Scientist: The target is a bacterial proteinase inhibitor I42 chagasin domain-containing protein: MGEKFKIALDSNPTTGYQWELSEPLDESIVKLIGSEYISDKPITIGSGGVEVWTFEAVGEGETEISMAYVRSWEKDVEPAQSKTLKVTVKNK

The starting antibody Fv, numbered sequentially along each chain (HC and LC), is: VH: EVQLVESGGGLVQPGGSLRLSCAASGFTFIRLEMHWVRQAPGKGLEWVAYINANGGVTYYADSVKGRFTISADTSKNTAYLQMNSLRAEDTAVYYCARVNIALPYKNKPLAYWGQGTLVTVSS VL: DIQMTQSPSSLSASVGDRVTITCRASQSIGSYLAWYQQKPGKAPKLLIYSASTLQSGVPSRFSGSRSGTDFTLTISSLQPEDFATYYCQQSYSGPIYTFGQGTKVEIK

A model of the two together, with the target as the first chain:
Amino acid sequence: MGEKFKIALDSNPTTGYQWELSEPLDESIVKLIGSEYISDKPITIGSGGVEVWTFEAVGEGETEISMAYVRSWEKDVEPAQSKTLKVTVKNK
Amino acid sequence: EVQLVESGGGLVQPGGSLRLSCAASGFTFIRLEMHWVRQAPGKGLEWVAYINANGGVTYYADSVKGRFTISADTSKNTAYLQMNSLRAEDTAVYYCARVNIALPYKNKPLAYWGQGTLVTVSS
Amino acid sequence: DIQMTQSPSSLSASVGDRVTITCRASQSIGSYLAWYQQKPGKAPKLLIYSASTLQSGVPSRFSGSRSGTDFTLTISSLQPEDFATYYCQQSYSGPIYTFGQGTKVEIK
């Protein structure tokens, strides 16, 4: 509990795609701290990078973090990619 | 805590230019997506522009295309709105605003707003 | 463009009244609708998103509903701090947004 953890996701935002949460977080168990994009080097036209998402464990329990690789304006289209991470938080 | 602070407003003559800034603080990450929304005196809210700085993606309202340019400096966590060829109808309070990325992507309201900066375009 | 039409443009009410504001979208937008409150000289404040989900910290007297392309904001018992202008906003075409023209709620 109180532990921060990171998820690294391949991303190329020059295409209009980025990772987003696809389901609400259970904020009694886990909270989002931040999200950061780190571009690949060397930087070239159309080059991508990595999205690093940081979470904090804030309560005991089990939950899932569900993410989708989408363009924000495409609401009724299947995500290009999806990822689900199971999170278990134990008391001390 | 998230804070957005606009600056750069003022009085300018028609045809003139101004550059607005929106400095973001209280973030532990550098995902700079920013919106500009304006409100003319006594009028409603009008969306103006959007940037996703990581991918260089921008969108503009038709009323400002070709005259306004949105940009960002991710190292300073700051977005800018360069306003050229200003007209009297551009007189407004300009807000910057952000979505809450902790909400699912299908539910992306403007959760964070600055206090606004006044732009007056008048002879 | 998706147009959002609010009604009424203004209303007068007393503390304790039930207030209803409507917003109609020019096309189907699903539940991608938010409501904002704005007091004079202040930035808008998010009240409701996804048509009916209350933003954290918003009093339970506020509620939202959807029937097709018609959306309703309800204040069940108006309080002195609720006198403000209310805006709806579609997020279906995000990141390009459209706001309704606003509804001013005034003291009777």

Colleague: All structures and binding changes here are computed predictions rather than observations.

Scientist: What does HC E33Q/Y59M/A102M do in the first trial?

Colleague: It is predicted to diminish binding sharply. In the starting design, HC E33 hydrogen-bonds to target Q18, HC Y59 grazes target W73, and HC A102 rests against target L32. The variant cannot be placed reliably, so the cause is unclear.

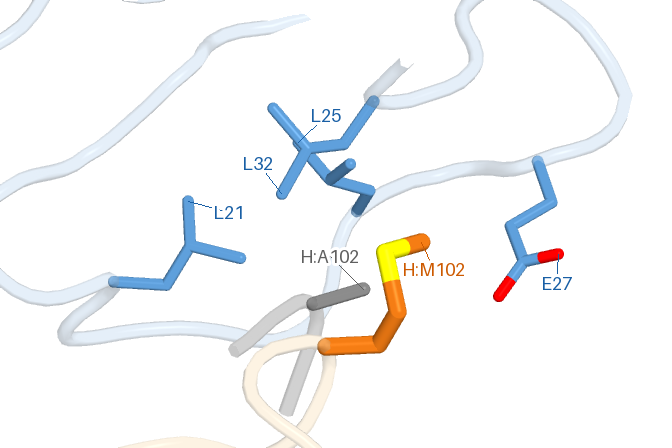
HC A102M near target L21, L25, E27 and L32, with the old side chain gray, the new one orange and target residues blue. The close-ups each come from a single predicted structure, whose polar contacts are dashed; the text counts only contacts that most of the models share.

Scientist: And HC R31K/G55S/Y105R?

Colleague: Expect a weaker binder. HC R31, in CDR-H1, hydrogen-bonds to target Q18 and the W19 backbone and forms a salt bridge with E20. Lysine, with fewer hydrogen-bond donors, keeps none of this. HC R105 gains its own E20 bridge and HC S55 meets target P13, apparently without compensating.

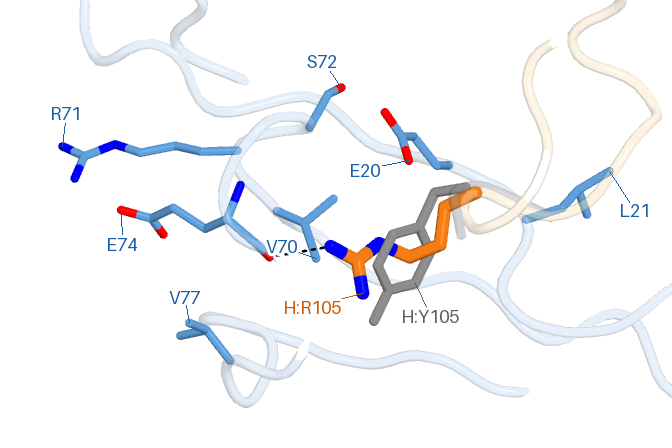
HC Y105R near target E20, L21, V70 and E74.

Scientist: What about HC R31D/K108S?

Colleague: Predicted binding falls steeply, and no dependable pose emerges. Both original residues pair with target E20, so removing two positive charges and adding a negative one plausibly disfavors this acidic patch.

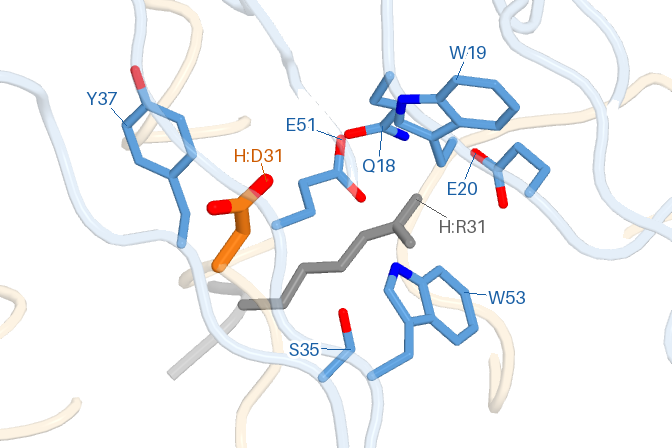
HC R31D, laid onto the earlier pose, near target Q18, W19, E20 and E51.

Scientist: How does HC V57T/P104L fare?

Colleague: It is expected to be a weaker binder. HC position 57 makes no lasting contact either way. HC P104, in CDR-H3, lies along target loop residues S22, E23 and P24, and leucine loses S22. HC R31 also loses its bonds to target Q18 and E20, perhaps because proline helps set the fit.

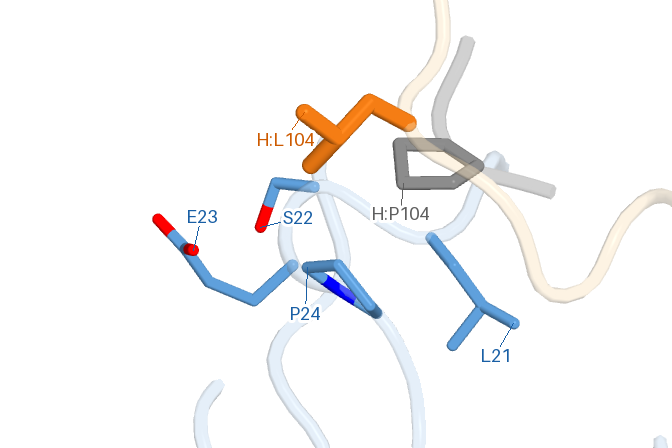
HC P104L beside target S22, E23 and P24.

Scientist: And HC F29Y/Y59S/P104Y?

Colleague: These substitutions are predicted to diminish binding. HC Y104 keeps proline's contacts, and HC Y29 gains packing along target L32 to G34. However, HC R31 again lets go of target Q18 and E20, which may outweigh the gain.

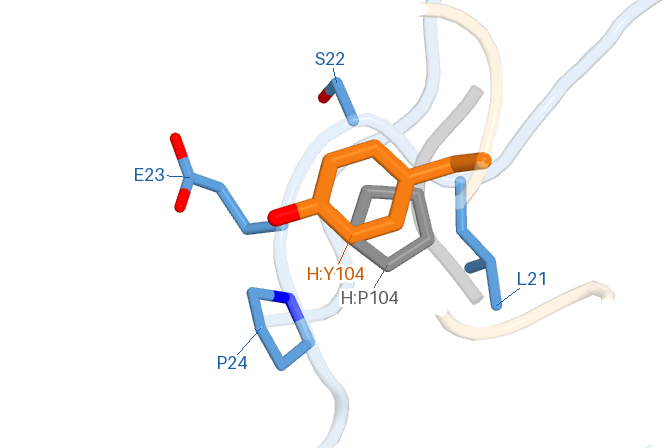
HC P104Y beside target S22, E23 and P24.

Scientist: What happens with HC A102L and LC S91D/Y97L?

Colleague: The combination is predicted to boost binding and becomes the parent sequence. HC L102 offers target L32 more hydrophobic surface than alanine does. LC D91 keeps the backbone hydrogen bond to target K75, while LC L97 makes no steady contact. HC E33 also escapes a close like-charge encounter with target E20. No single substitution can take the credit.

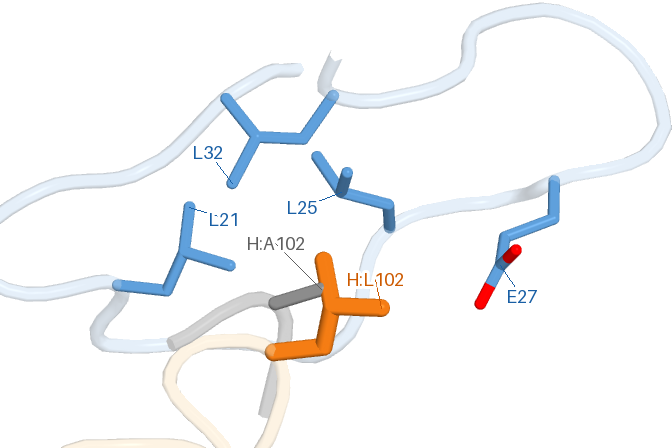
HC A102L near target L21, L25, E27 and L32.

Scientist: From there, what about HC F29V/R31S/P104D?

Colleague: The result is expected to be a weaker binder. In this parent sequence, HC R31 bridges to target E51 and still holds Q18 and W19. Serine trades all that for a hydrogen bond to S35. HC V29 and D104 only skim the strand and loop their predecessors rest on.

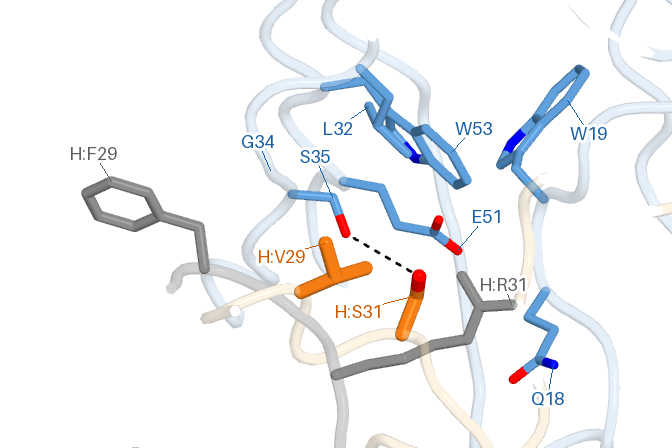
HC R31S/F29V near target Q18, W19, S35 and E51.

Scientist: And HC R31Y/P104Y with LC G94F?

Colleague: That is predicted to diminish binding. All three aromatic rings find partners: HC Y31 meets target P13 and Q18, HC Y104 meets E20 and V70, and LC F94 meets W73. But the pose shifts, and arginine's polar bonds disappear, as does HC I30's backbone bond to target S35.

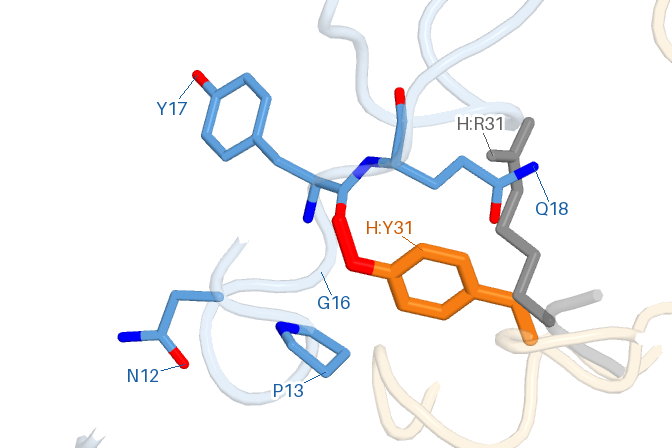
HC R31Y near target P13, G16 and Q18, with the old binder laid onto the new pose.

Scientist: What of HC N52Y/K108P with LC P95F?

Colleague: A much weaker binder is expected, with no trustworthy pose. The substitutions remove the amide of HC N52 that bonds to target Q18, the charge of HC K108 that pairs with E20, and the LC proline resting on W73. Any of these could matter.

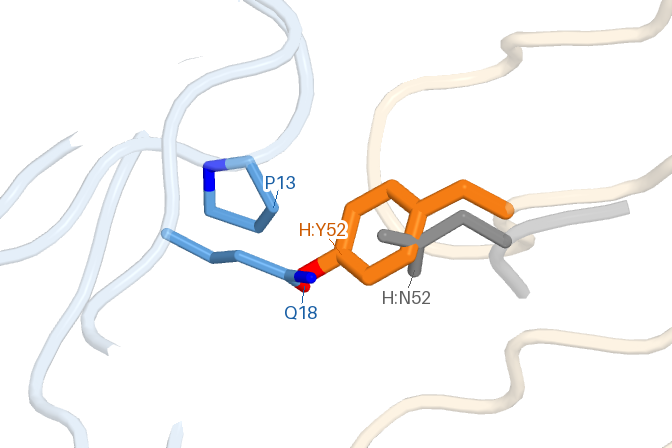
HC N52Y, laid onto the earlier pose, near target P13 and Q18.

Scientist: How about HC I30M/L102F with LC Y92D?

Colleague: Binding is predicted to diminish. HC F102 still contacts target L32, but HC M30 loses the backbone bond to S35. LC D92 gives up tyrosine's packing on target K75 and, despite its opposite charge, forms no salt bridge.

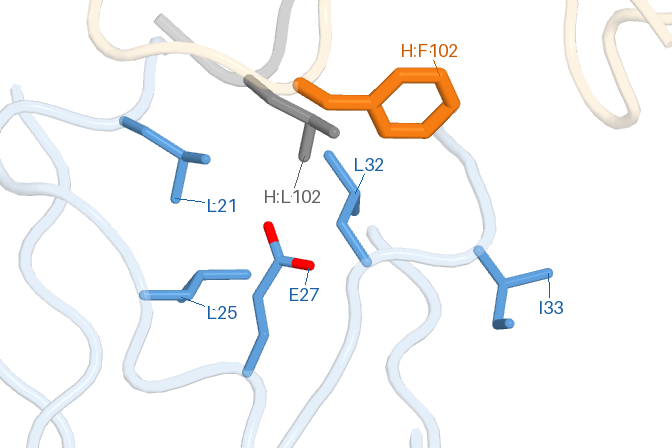
HC L102F near target L21, L25, L32 and I33.

Scientist: And HC R31L/Y105R?

Colleague: This pair is expected to give a weaker binder. HC L31 cannot make arginine's polar bonds and has no stable partner. HC R105 keeps the backbone bond to target L21 but loses tyrosine's contact with A68.

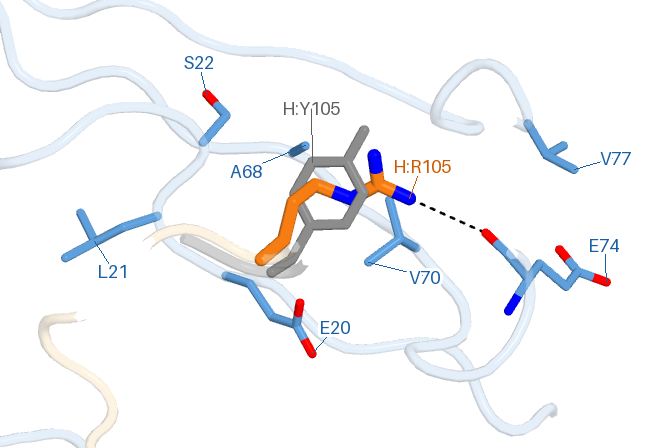
HC Y105R near target E20, L21, A68 and V70.

Scientist: What does HC F29S/N54H/G55V do?

Colleague: It is predicted to boost binding, making it the new parent sequence. In CDR-H2, HC V55 packs against target P13 and G16, where glycine offers almost nothing, and HC H54 retains contact with P13 and Y37. HC S29 sheds packing, but HC I30 gains target Y37 and HC R31 gains W53. A closer fit around P13 is a plausible contributor.

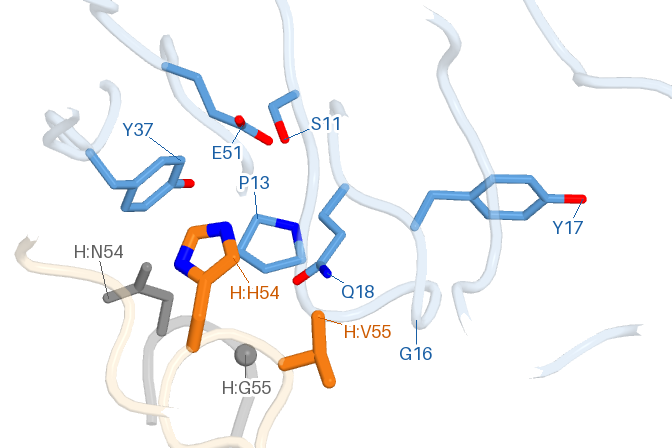
HC N54H/G55V near target P13, G16, Q18 and Y37.

Scientist: Next, HC S29I/N52V with LC Y92I?

Colleague: Expect a far weaker binder. HC V52 touches target W73 but cannot replace asparagine's hydrogen bond to Q18. HC I29 finds no steady partner, and LC I92 only brushes target K75. LC D91 exchanges its backbone bond to K75 for a salt bridge, seemingly too little compensation.

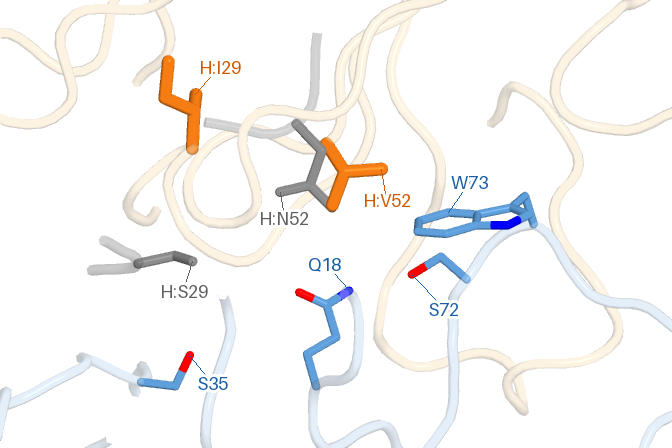
HC N52V/S29I near target Q18, S35 and W73.

Scientist: And HC R31K/E33W/N52L?

Colleague: This trial is predicted to diminish binding. HC K31 preserves the salt bridge to target E51 but loses W19 and W53, suggesting that charge alone is insufficient. HC L52 touches target Q18 without hydrogen bonding, while HC W33 adds packing on E20 and S72.

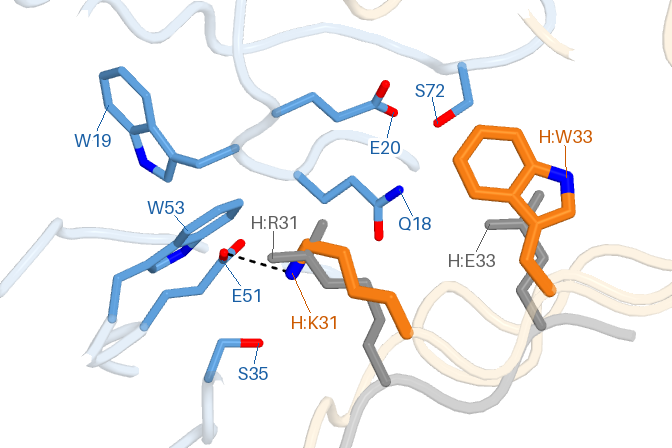
HC R31K/E33W near target W19, E20, E51 and S72.

Scientist: What about HC L103T/N107D?

Colleague: It is expected to be a stronger binder and takes over as the parent sequence. HC L103 only grazes target L21, and neither new residue makes steady contact, so direct contacts do not explain the result. CDR-H3 may settle differently: HC I101 gains packing on target W53, and HC H35 and LC L97 gain W73.

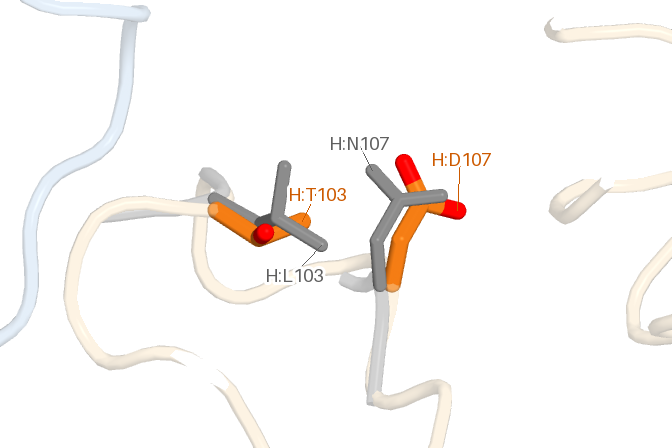
HC L103T/N107D, with no target residue close enough to be drawn.

Scientist: And HC S29V with LC D91A/Y92Q?

Colleague: Predicted binding diminishes. HC S29 now hydrogen-bonds to target S35, a bond valine exchanges for packing. LC A91 loses target W73 and the backbone bond to K75, LC Q92 only skims K75, and HC E33 and H35 also release W73.

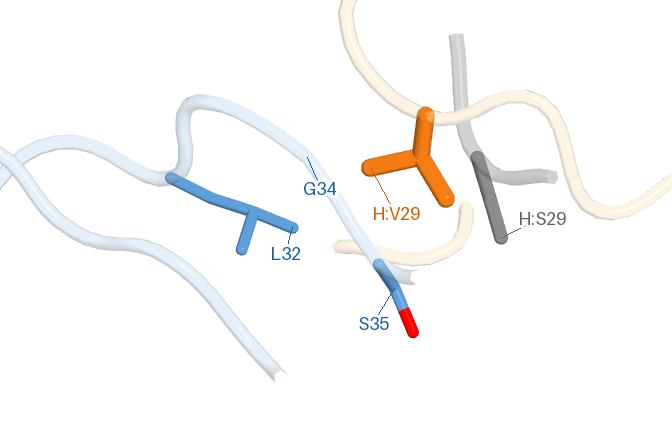
HC S29V near target L32, G34 and S35.

Scientist: How does HC F27Y/L102F with LC P95V fare?

Colleague: It is predicted to diminish binding greatly. HC F27 lies across target L32, I33 and G34, whereas tyrosine hardly reaches I33, perhaps because its hydroxyl suits that nonpolar patch poorly. HC F102 and LC V95 keep their partners, but HC E33, H35 and Y50 lose interactions with target W73.

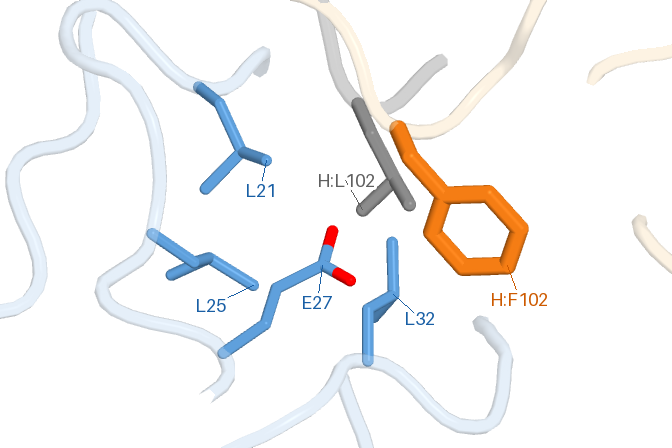
HC L102F near target L21, L25, E27 and L32.

Scientist: Which design is best overall?

Colleague: The one carrying HC F29S/N54H/G55V/A102L/L103T/N107D and LC S91D/Y97L. It is expected to be a much stronger binder than the start, with moderate confidence in its interface. Its sequence is: VH: EVQLVESGGGLVQPGGSLRLSCAASGFTSIRLEMHWVRQAPGKGLEWVAYINAHVGVTYYADSVKGRFTISADTSKNTAYLQMNSLRAEDTAVYYCARVNILTPYKDKPLAYWGQGTLVTVSS VL: DIQMTQSPSSLSASVGDRVTITCRASQSIGSYLAWYQQKPGKAPKLLIYSASTLQSGVPSRFSGSRSGTDFTLTISSLQPEDFATYYCQQDYSGPILTFGQGTKVEIK

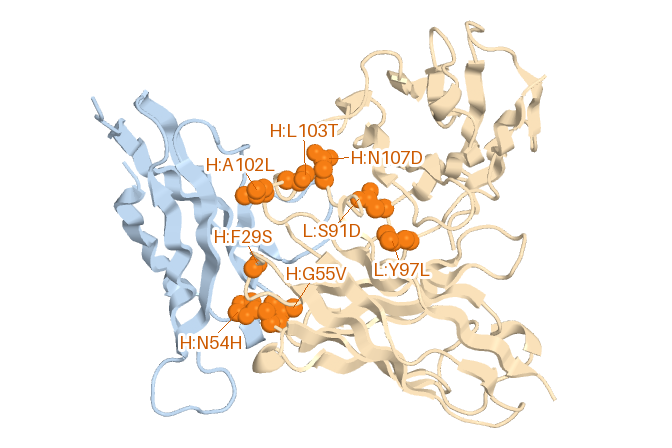
The whole final complex, with the target pale blue, the binder pale orange and side chains that differ from the start as orange spheres.

Scientist: So what does this target want from a binder?

Colleague: The predictions favor specific polar partners amid snug packing, though every trial combines substitutions, so individual roles are inferred. The polar partners are HC R31 for target W19 and E51, HC N52 for Q18, HC K108 for E20 and HC S29 for S35.

For packing, they favor nonpolar HC F27, I101 and L102 around target L32, and HC H54 and V55 against P13. HC P104 suits the target's S22 to P24 loop, and aromatic HC Y105 covers A68 and V70. Target W73 is best surrounded by HC E33, H35 and Y50 and LC D91, P95 and L97, with LC Y92 against K75.

Avoid replacing HC R31, even with lysine, removing the positive charge near target E20, or trading HC N52's hydrogen bond for bulk. Extra aromatic contact is no assurance of better predicted binding when those polar bonds are lost.